Tuning a nanobody against a DUF4352 domain-containing protein

The starting design is a nanobody that sits on a patch made mostly of loops in its target, a DUF4352 domain-containing protein from Amycolatopsis. All structures and binding effects here are computed, not measured in a laboratory.

Starting design: QVQLQESGGGLVQAGGSLRLSCAASGTILSIYHTGWYRQAPGKERELVAGILWFGLTNYADSVKGRFTISRDNAKNTVYLQMNSLKPEDTAVYYCAVDLSEGYYDSGGELYWGQGTQVTVSS

Target: MARQSVDTQQVTLTGTDAGGTSPTAEGDIVDTGGTVFLLVSNTGASPATVTVQSQATYYGLDVEDLAVSVPAGATRAIGPLITEPFGFPASDANYKRAFVDYTGTVADLKRSVLSLT

Co-folded model of the target and the binder:
């Protein structure tokens, strides 16, 4: 199975349904940007980890991935998903998009990708 | 003008720990990349650990799992916690801030502190 491309929802004055859907074990492809973030809720009994892969190097050393714990019963807003560390370069088919990985019981997670603009 | 003041260096036995501090004035570290570099005698200066403006970090392979970089934005200070020190960690350690804007840039505008000596005896 392939990664799921998740559309970015715009936050609007009339409200945006940010309830989300469950990811799969294959993870996501999401937009990046200074106003883009993930909203992840965990209804399970165990913590989950959300990992946003870094594509960056600095002085020849790989910049670590962003790893965020989402405790049981918690909701986390994760971002901004800044293009510079997380977005693929122009040589990649996923240019300016990021890979997001999920560990734990993915069926217990709901996520949305949101942006203010 | 930018000033970086390193402290915390010294002589330590192998297996020991030190914590380096780099207090900055004349700039705000949290909007730039900052890092610890080291230079052993006869060697080129190398990045040991970096903390990028957005908070992610990177480490040289030789120090992963032993060294931790962190930043206290309220104190405008960057730290390097060095555990399980080895004689090969002996070097002058420098704090530097990258005043360029590129996260993929090789640091054409690095501003350096004076350095602090770390000596690890066997």
């Amino acid at each position: 199975m392939a990664r799921q491309s998740v559309d970015t929802q715009q936050v609007t004055l009339t409200g945006t349904d940010a309830g989300g859907t469950s990811p799969t074990a294959e993870g996501d492809i999401v937009d990046t940007g200074g106003t883009v973030f993930l909203l992840v809720s965990n209804t399970g009994a165990s913590p989950a980890t959300v990992t946003v892969q870094s594509q960056a190097t600095y002085y020849g050393l790989d910049v670590e991935d962003l790893a965020v714990s989402v405790p049981a019963g918690a909701t986390r807003a994760i971002g901004p998903l800044i293009t510079e560390p997380f977005g693929f370069p122009a040589s990649d088919a996923n240019y300016k998009r990021a890979f997001v990985d999920y560990t734990g019981t993915v069926a217990d997670l709901k996520r949305s990708v949101l942006s203010l603009t | 003008q930018v000033q970086l003041q390193e402290s915390g260096g010294g002589l330590v036995q192998a297996g020991g720990s030190l914590r380096l501090s780099c207090a900055a004035s004349g700039t705000i570290l949290s909007i730039y990349h900052t890092g610890w570099y080291r230079q052993a005698p006869g060697k080129e200066r190398e990045l040991v650990a970096g903390i990028l403006w957005f908070g992610l970090t990177n480490y040289a392979d030789s120090v992963k799992g032993r060294f931790t970089i962190s930043r206290d934005n309220a104190k405008n200070t960057v730290y390097l916690q060095m555990n399980s020190l080895k004689p090969e960690d002996t070097a002058v350690y420098y704090c530097a801030v990258d005043l360029s804007e590129g996260y993929y840039d090789s640091g054409g505008e690095l501003y350096w502190g004076q350095g602090t000596q770390v000596t690890v005896s066997s």

Numbering is sequential along each chain, not by an antibody scheme. The binder's CDR2 loop covers target Leu61, Val63, Leu66, Ile82, Pro85 and Phe86 and pairs its backbone with that of target Glu64. CDR1, CDR3 and the framework help surround target Tyr58 and Tyr59. Every mutation is in the binder, and each step is made from, and compared with, the best design so far.

Step 1. Binder Gly107 hydrogen-bonds through its backbone to target Tyr59. What does Gly107Ala do?

Result: The mutation is predicted to be neutral and is not kept. Alanine rests against target Tyr59, perhaps offsetting the lost hydrogen bond.

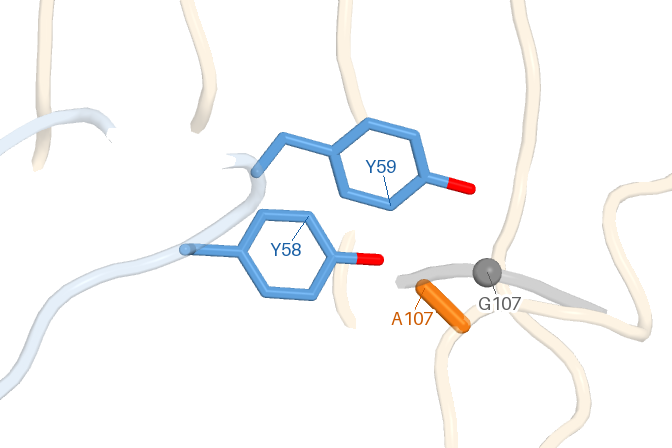
Gly107Ala beside target Tyr58 and Tyr59, with the old residue gray, the new orange and the target blue. Each close-up shows one of several predicted models, with close polar atoms joined by dashes; the text goes by what most predictions agree on, which may be fewer bonds.

Step 2. Binder Leu56 nestles against target Val63, Leu66 and Phe86, Thr57 hydrogen-bonds to target Glu64, and Gly102 has no lasting contact. How does Leu56Tyr + Thr57Val + Gly102Tyr fare?

Result: The variant is far less likely to bind, by the model. It cannot be placed reliably on the target, so contacts cannot identify the cause.

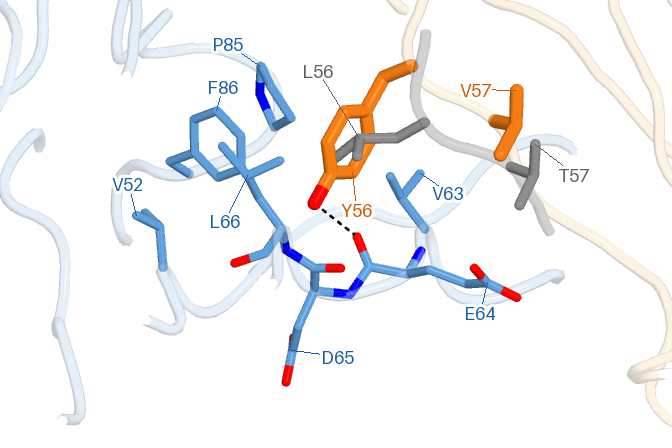
Leu56Tyr + Thr57Val near target Val63, Glu64, Leu66 and Phe86.

Step 3. Binder Leu56 lies on that hydrophobic patch, while Ser106 and Leu110 contact target Tyr59. What follows from Leu56Lys + Ser106Ile + Leu110Trp?

Result: Predicted affinity is far lower, and no dependable arrangement emerges. Burying lysine's charge could be costly, though that mutation is not isolated.

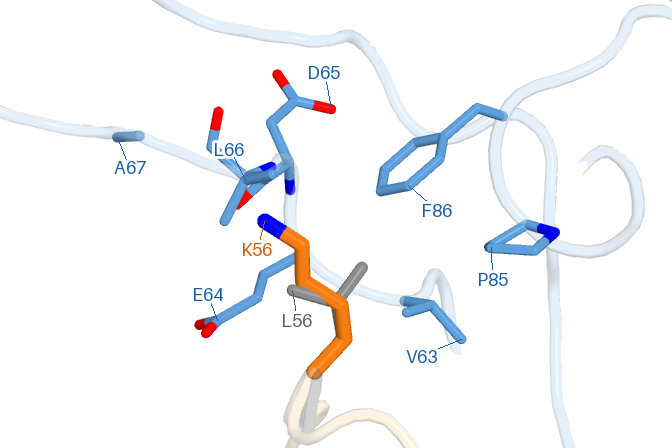
Leu56Lys, overlaid on the earlier design's pose, near target Val63, Leu66 and Phe86.

Step 4. Binder Tyr104 touches target Ala56 and Glu84, hydrogen-bonding to the latter's backbone. What about Tyr104Glu?

Result: Predicted affinity is about the same, and tyrosine stays. Glutamate makes no lasting contact, suggesting that the tyrosine's contacts add little.

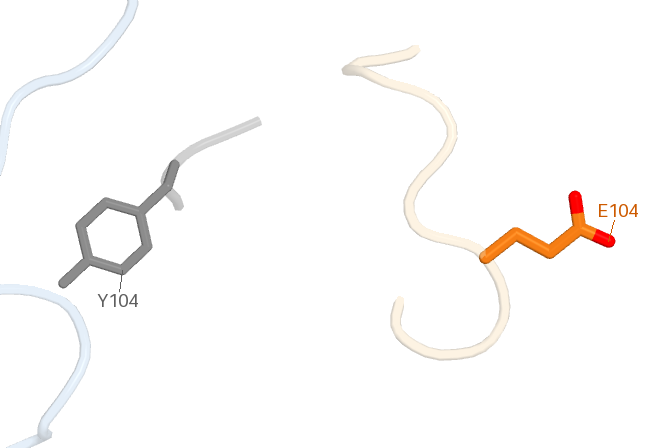
Tyr104Glu, with the old binder overlaid on the new pose and no target residue near enough to draw.

Step 5. Binder Phe54 touches target Pro85, and Leu110 touches target Tyr59. Binder Asn58 lies against target Leu61 and Val63 and hydrogen-bonds to the target backbone at Tyr58 and Leu61. What does Phe54Gly + Asn58Met + Leu110Tyr do?

Result: The modelled interaction gets weaker. Glycine loses the proline contact, and methionine packs without the hydrogen bonds. Binder Tyr110 touches target Tyr59, but binder Tyr37 no longer does. Any of these losses could contribute.

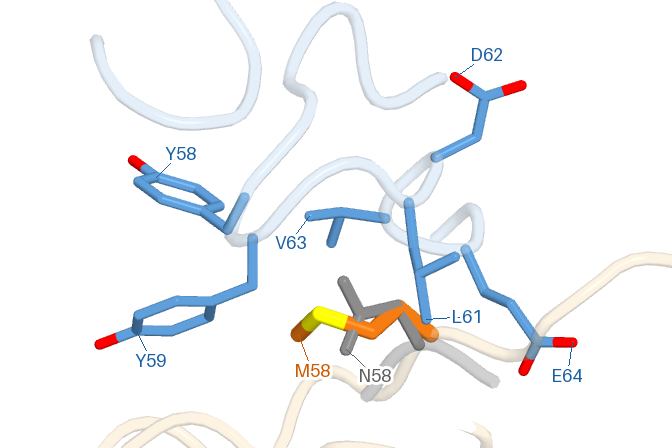
Asn58Met among target Tyr58, Leu61 and Val63.

Step 6. Binder Leu56 contacts target Val63, Leu66 and Phe86. What happens with Leu56Asn alone?

Result: It is predicted to be strongly deleterious, and the binder's placement becomes uncertain. Asparagine is near leucine's size but polar, so the patch probably needs a hydrophobic partner.

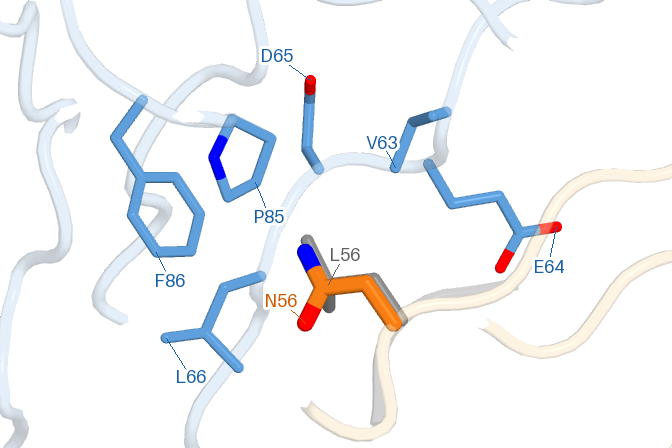
Leu56Asn beside target Val63, Leu66 and Phe86.

Step 7. Binder Phe54 rests on target Pro85. How does Phe54Tyr fare?

Result: Predicted affinity is higher, and this becomes the best design so far. Tyrosine keeps the proline contact and also reaches target Glu84, so a ring with a polar tip seems to suit this spot. Elsewhere, binder Tyr103 and Leu110 lose contacts, and binder Glu101 nears the like-charged target Glu84.

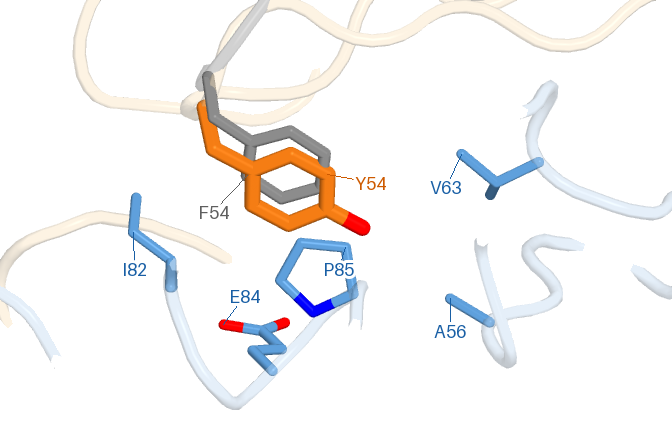
Phe54Tyr beside target Glu84 and Pro85.

Step 8. Binder Thr57 hydrogen-bonds to target Glu64, the binder's own Tyr59 leans on that same glutamate, and Gly102 has no regular partner. What comes of Thr57Lys + Tyr59Leu + Gly102Asp?

Result: The modelled interaction gets stronger, and all three mutations carry forward. Lysine keeps the backbone pairing, leucine grazes target Leu61, and aspartate makes no lasting contact. Binder His33 gains a hydrogen bond to target Glu84, Leu56 reaches target Glu64, and Leu110 regains target Tyr59. Binder Glu101 also moves away from target Glu84, so the benefit may be indirect.

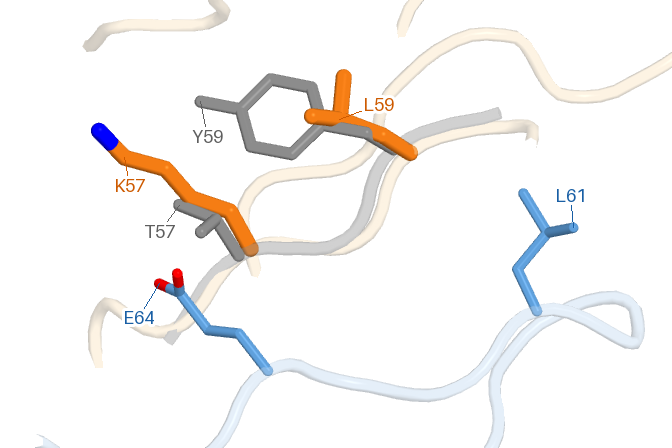
Thr57Lys + Tyr59Leu near target Leu61 and Glu64.

Step 9. Binder His33 contacts target Tyr58 and Glu84, Asn58 bonds to the target backbone while touching target Leu61 and Val63, and Glu109 has no consistent contact. What does His33Asn + Asn58Ala + Glu109Tyr do?

Result: The combination is predicted to be beneficial and is kept. Asparagine still touches target Tyr58, and alanine target Leu61 and Val63, but both positions lose their hydrogen bonds. Tyrosine finds no regular partner. Binder Lys57 now packs against target Glu64, and Ala60 against target Leu61, perhaps reflecting a closer fit. No single mutation can be credited.

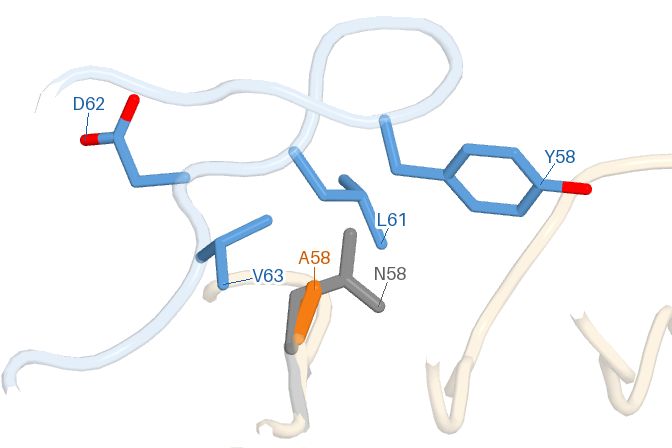
Asn58Ala among target Tyr58, Leu61 and Val63.

Step 10. Binder Asn33 and Asp98 contact target Tyr58, while Tyr54 covers target Glu84 and Pro85. What about Asn33Ile + Tyr54Glu + Asp98Glu?

Result: By the model, binding is far less likely. The contacts with target Tyr58 persist, but binder Glu54 disengages and Trp53 loses a hydrogen bond to target Glu84. Replacing a ring with a negative charge near that glutamate is a plausible cause.

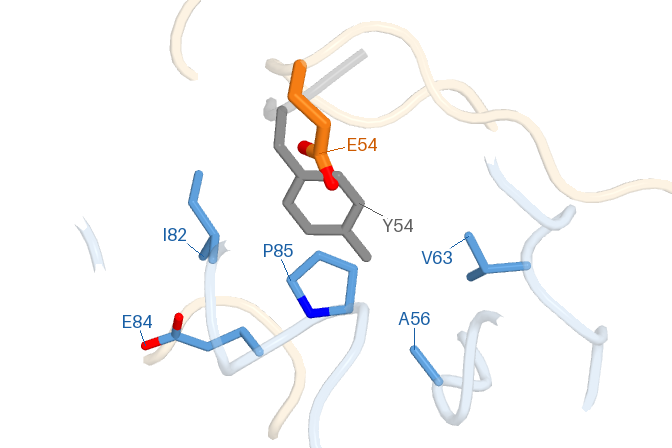
Tyr54Glu near target Glu84 and Pro85.

Step 11. Binder Leu56 now touches target Val63, Glu64, Leu66 and Phe86. What does Leu56Val do?

Result: The modelled interaction gets much weaker. Valine misses target Leu66 and Phe86, and binder Trp53, Tyr54 and Lys57 also lose contacts. Hydrophobicity without reach appears insufficient.

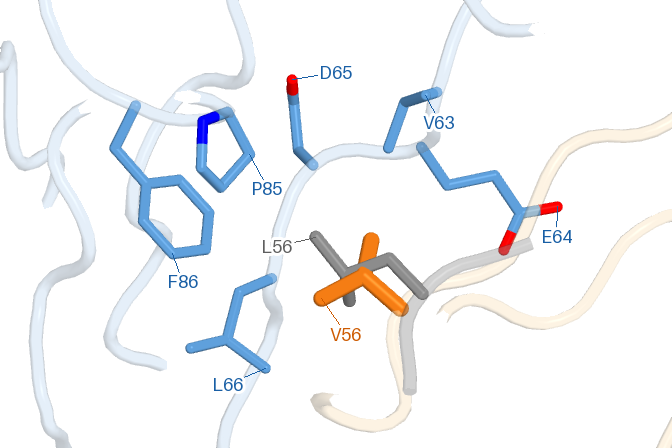
Leu56Val beside target Val63, Glu64, Leu66 and Phe86.

Step 12. Binder Gly55 grazes target Glu64, Leu56 fills its patch, and Asp98 hydrogen-bonds to target Tyr58. How does Gly55Arg + Leu56Ser + Asp98Ile fare?

Result: Predicted affinity is much lower. Arginine finds no stable partner, serine only brushes target Val63 and Phe86, and isoleucine meets target Tyr58 and Tyr59 without a hydrogen bond. Lost packing and lost hydrogen bonds may both matter.

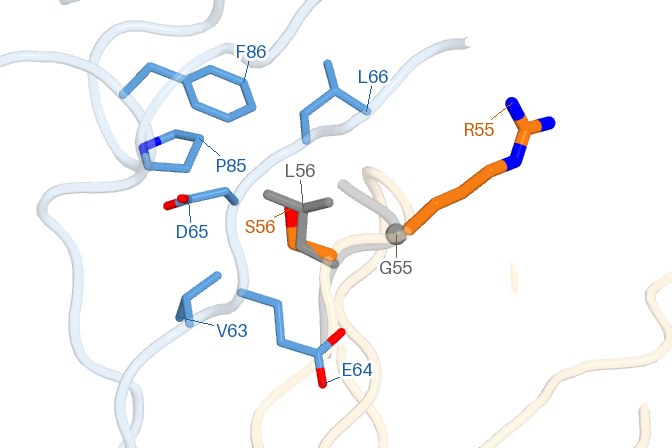
Gly55Arg + Leu56Ser near target Val63, Glu64 and Phe86.

Step 13. Binder Leu52 touches target Tyr58 and Val63, Tyr54 touches target Glu84 and Pro85, and Lys57 pairs with target Glu64. What follows from Leu52Tyr + Tyr54Ile + Lys57Arg?

Result: The set is predicted to be strongly deleterious. Arginine adds a salt bridge to target Glu64, the new tyrosine extends to target Glu84 and Pro85, and isoleucine shifts to target Ile82 and Phe86. Binder Trp53 and Asp98 lose hydrogen bonds, so the new contacts may come at the expense of overall fit.

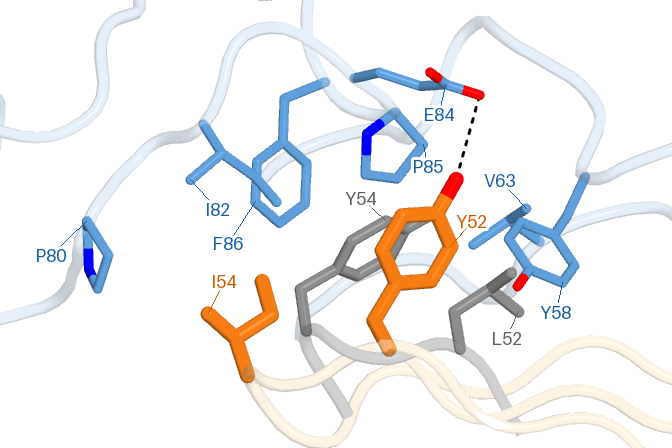
Leu52Tyr + Tyr54Ile among target Tyr58, Ile82, Glu84, Pro85 and Phe86.

Step 14. Binder Leu110 leans on target Tyr59. What happens with Leu110Phe?

Result: The modelled interaction is essentially unchanged, and leucine stays. Phenylalanine touches the same tyrosine while binder Leu47 loses it, possibly an even trade.

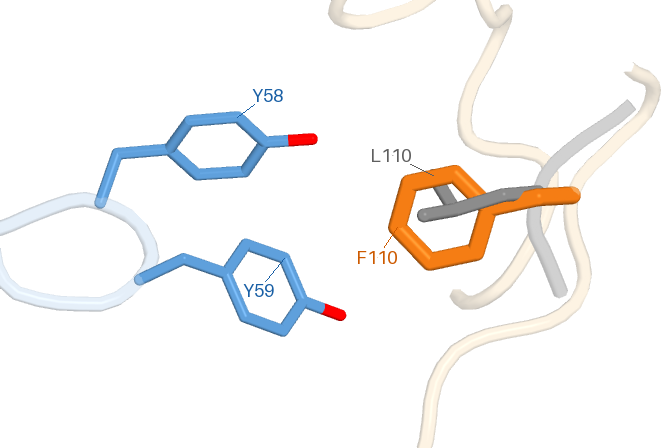
Leu110Phe beside target Tyr58 and Tyr59.

Step 15. Binder Asn33 touches target Tyr58, Tyr54 touches target Glu84 and Pro85, and Leu56 occupies its patch. What does Asn33Trp + Tyr54Phe + Leu56Ile do?

Result: The variant is much less likely to bind, by the model. Tryptophan adds a contact with target Tyr59, phenylalanine trades target Glu84 for Ile82 and Phe86, and isoleucine keeps the hydrophobic patch but loses target Glu64. Binder Trp53 and Lys57 each lose a hydrogen bond, suggesting that the new shapes disturb CDR2.

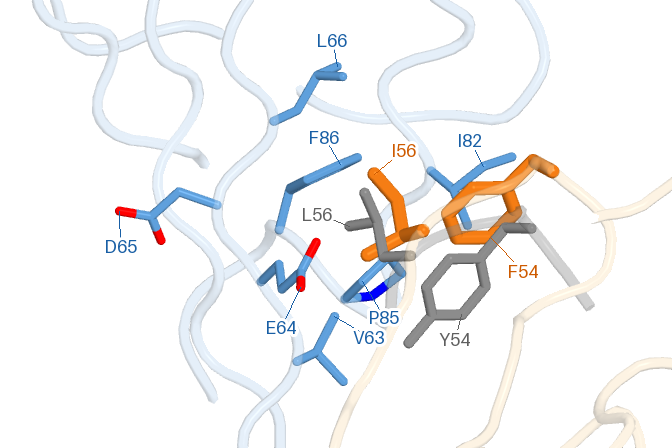
Tyr54Phe + Leu56Ile near target Val63, Leu66, Ile82 and Phe86.

Step 16. Binder Gly55 brushes target Glu64, Leu56 sits in its patch, and Asp98 bonds to target Tyr58. What about Gly55Asn + Leu56Met + Asp98Val?

Result: Predicted affinity is lower. Asparagine still only brushes the glutamate, and methionine keeps leucine's contacts while adding target Asp65 and Pro85. Valine leaves target Tyr58 for Tyr59, and the lost hydrogen bond may outweigh the extra packing.

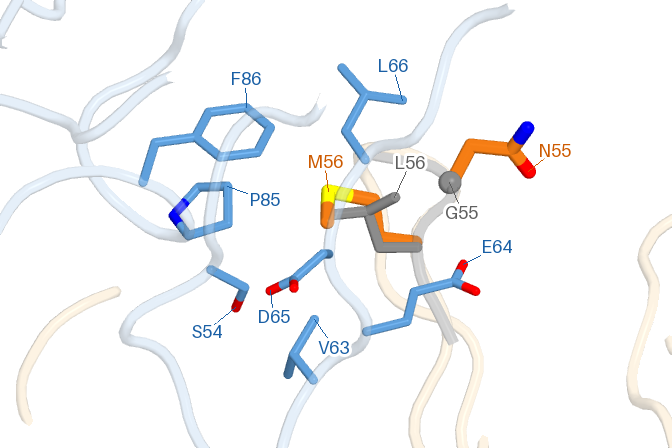
Gly55Asn + Leu56Met near target Glu64, Asp65, Leu66 and Pro85.

Step 17. Binder Asn33 touches target Tyr58, Leu56 covers its patch, and Leu59 skims target Leu61 and Asp62. How does Asn33Leu + Leu56Tyr + Leu59Arg fare?

Result: The modelled interaction gets far weaker, with no trustworthy placement. As in step 2, tyrosine may be too bulky for the patch, though neither step tests it alone.

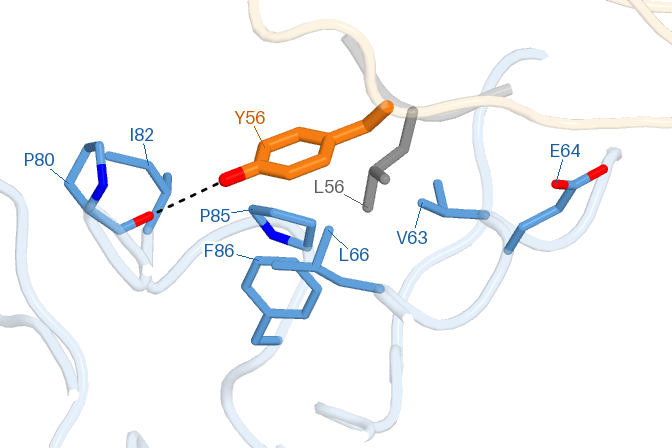
Leu56Tyr near target Val63, Leu66 and Phe86.

The best design overall comes from step 9, and its predicted affinity is far higher than the starting design's. It carries His33Asn + Phe54Tyr + Thr57Lys + Asn58Ala + Tyr59Leu + Gly102Asp + Glu109Tyr, and its interface is modelled with confidence.

Final design: QVQLQESGGGLVQAGGSLRLSCAASGTILSIYNTGWYRQAPGKERELVAGILWYGLKALADSVKGRFTISRDNAKNTVYLQMNSLKPEDTAVYYCAVDLSEDYYDSGGYLYWGQGTQVTVSS

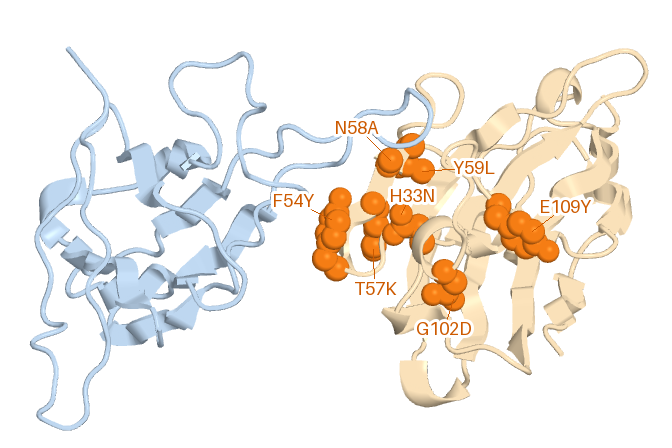
The final complex, with the target pale blue, the binder pale orange and the side chains that differ from the start as orange spheres.

Against this target, the predictions favor an interface centered on CDR2, with leucine at binder position 56 reaching target Val63, Leu66 and Phe86. Every variant that replaces it fares worse, although only asparagine and valine are tested alone. They also favor tyrosine at binder position 54 against target Glu84 and Pro85, Trp53 hydrogen-bonded to target Glu84, and backbone pairing between position 57 and target Glu64. A small alanine suffices at binder position 58, at least alongside its companion mutations.

Around target Tyr58 and Tyr59, the favored design keeps the hydrophobic binder residues Leu47 and Leu52 and the hydrogen-bonding Asp98, while binder positions 104, 107 and 110 tolerate the single mutations tried. The predictions argue against polar or shorter side chains at binder position 56. More tentatively, because the evidence comes from combined mutations, they argue against a bulky ring there, removing the ring at position 54, or making position 98 hydrophobic.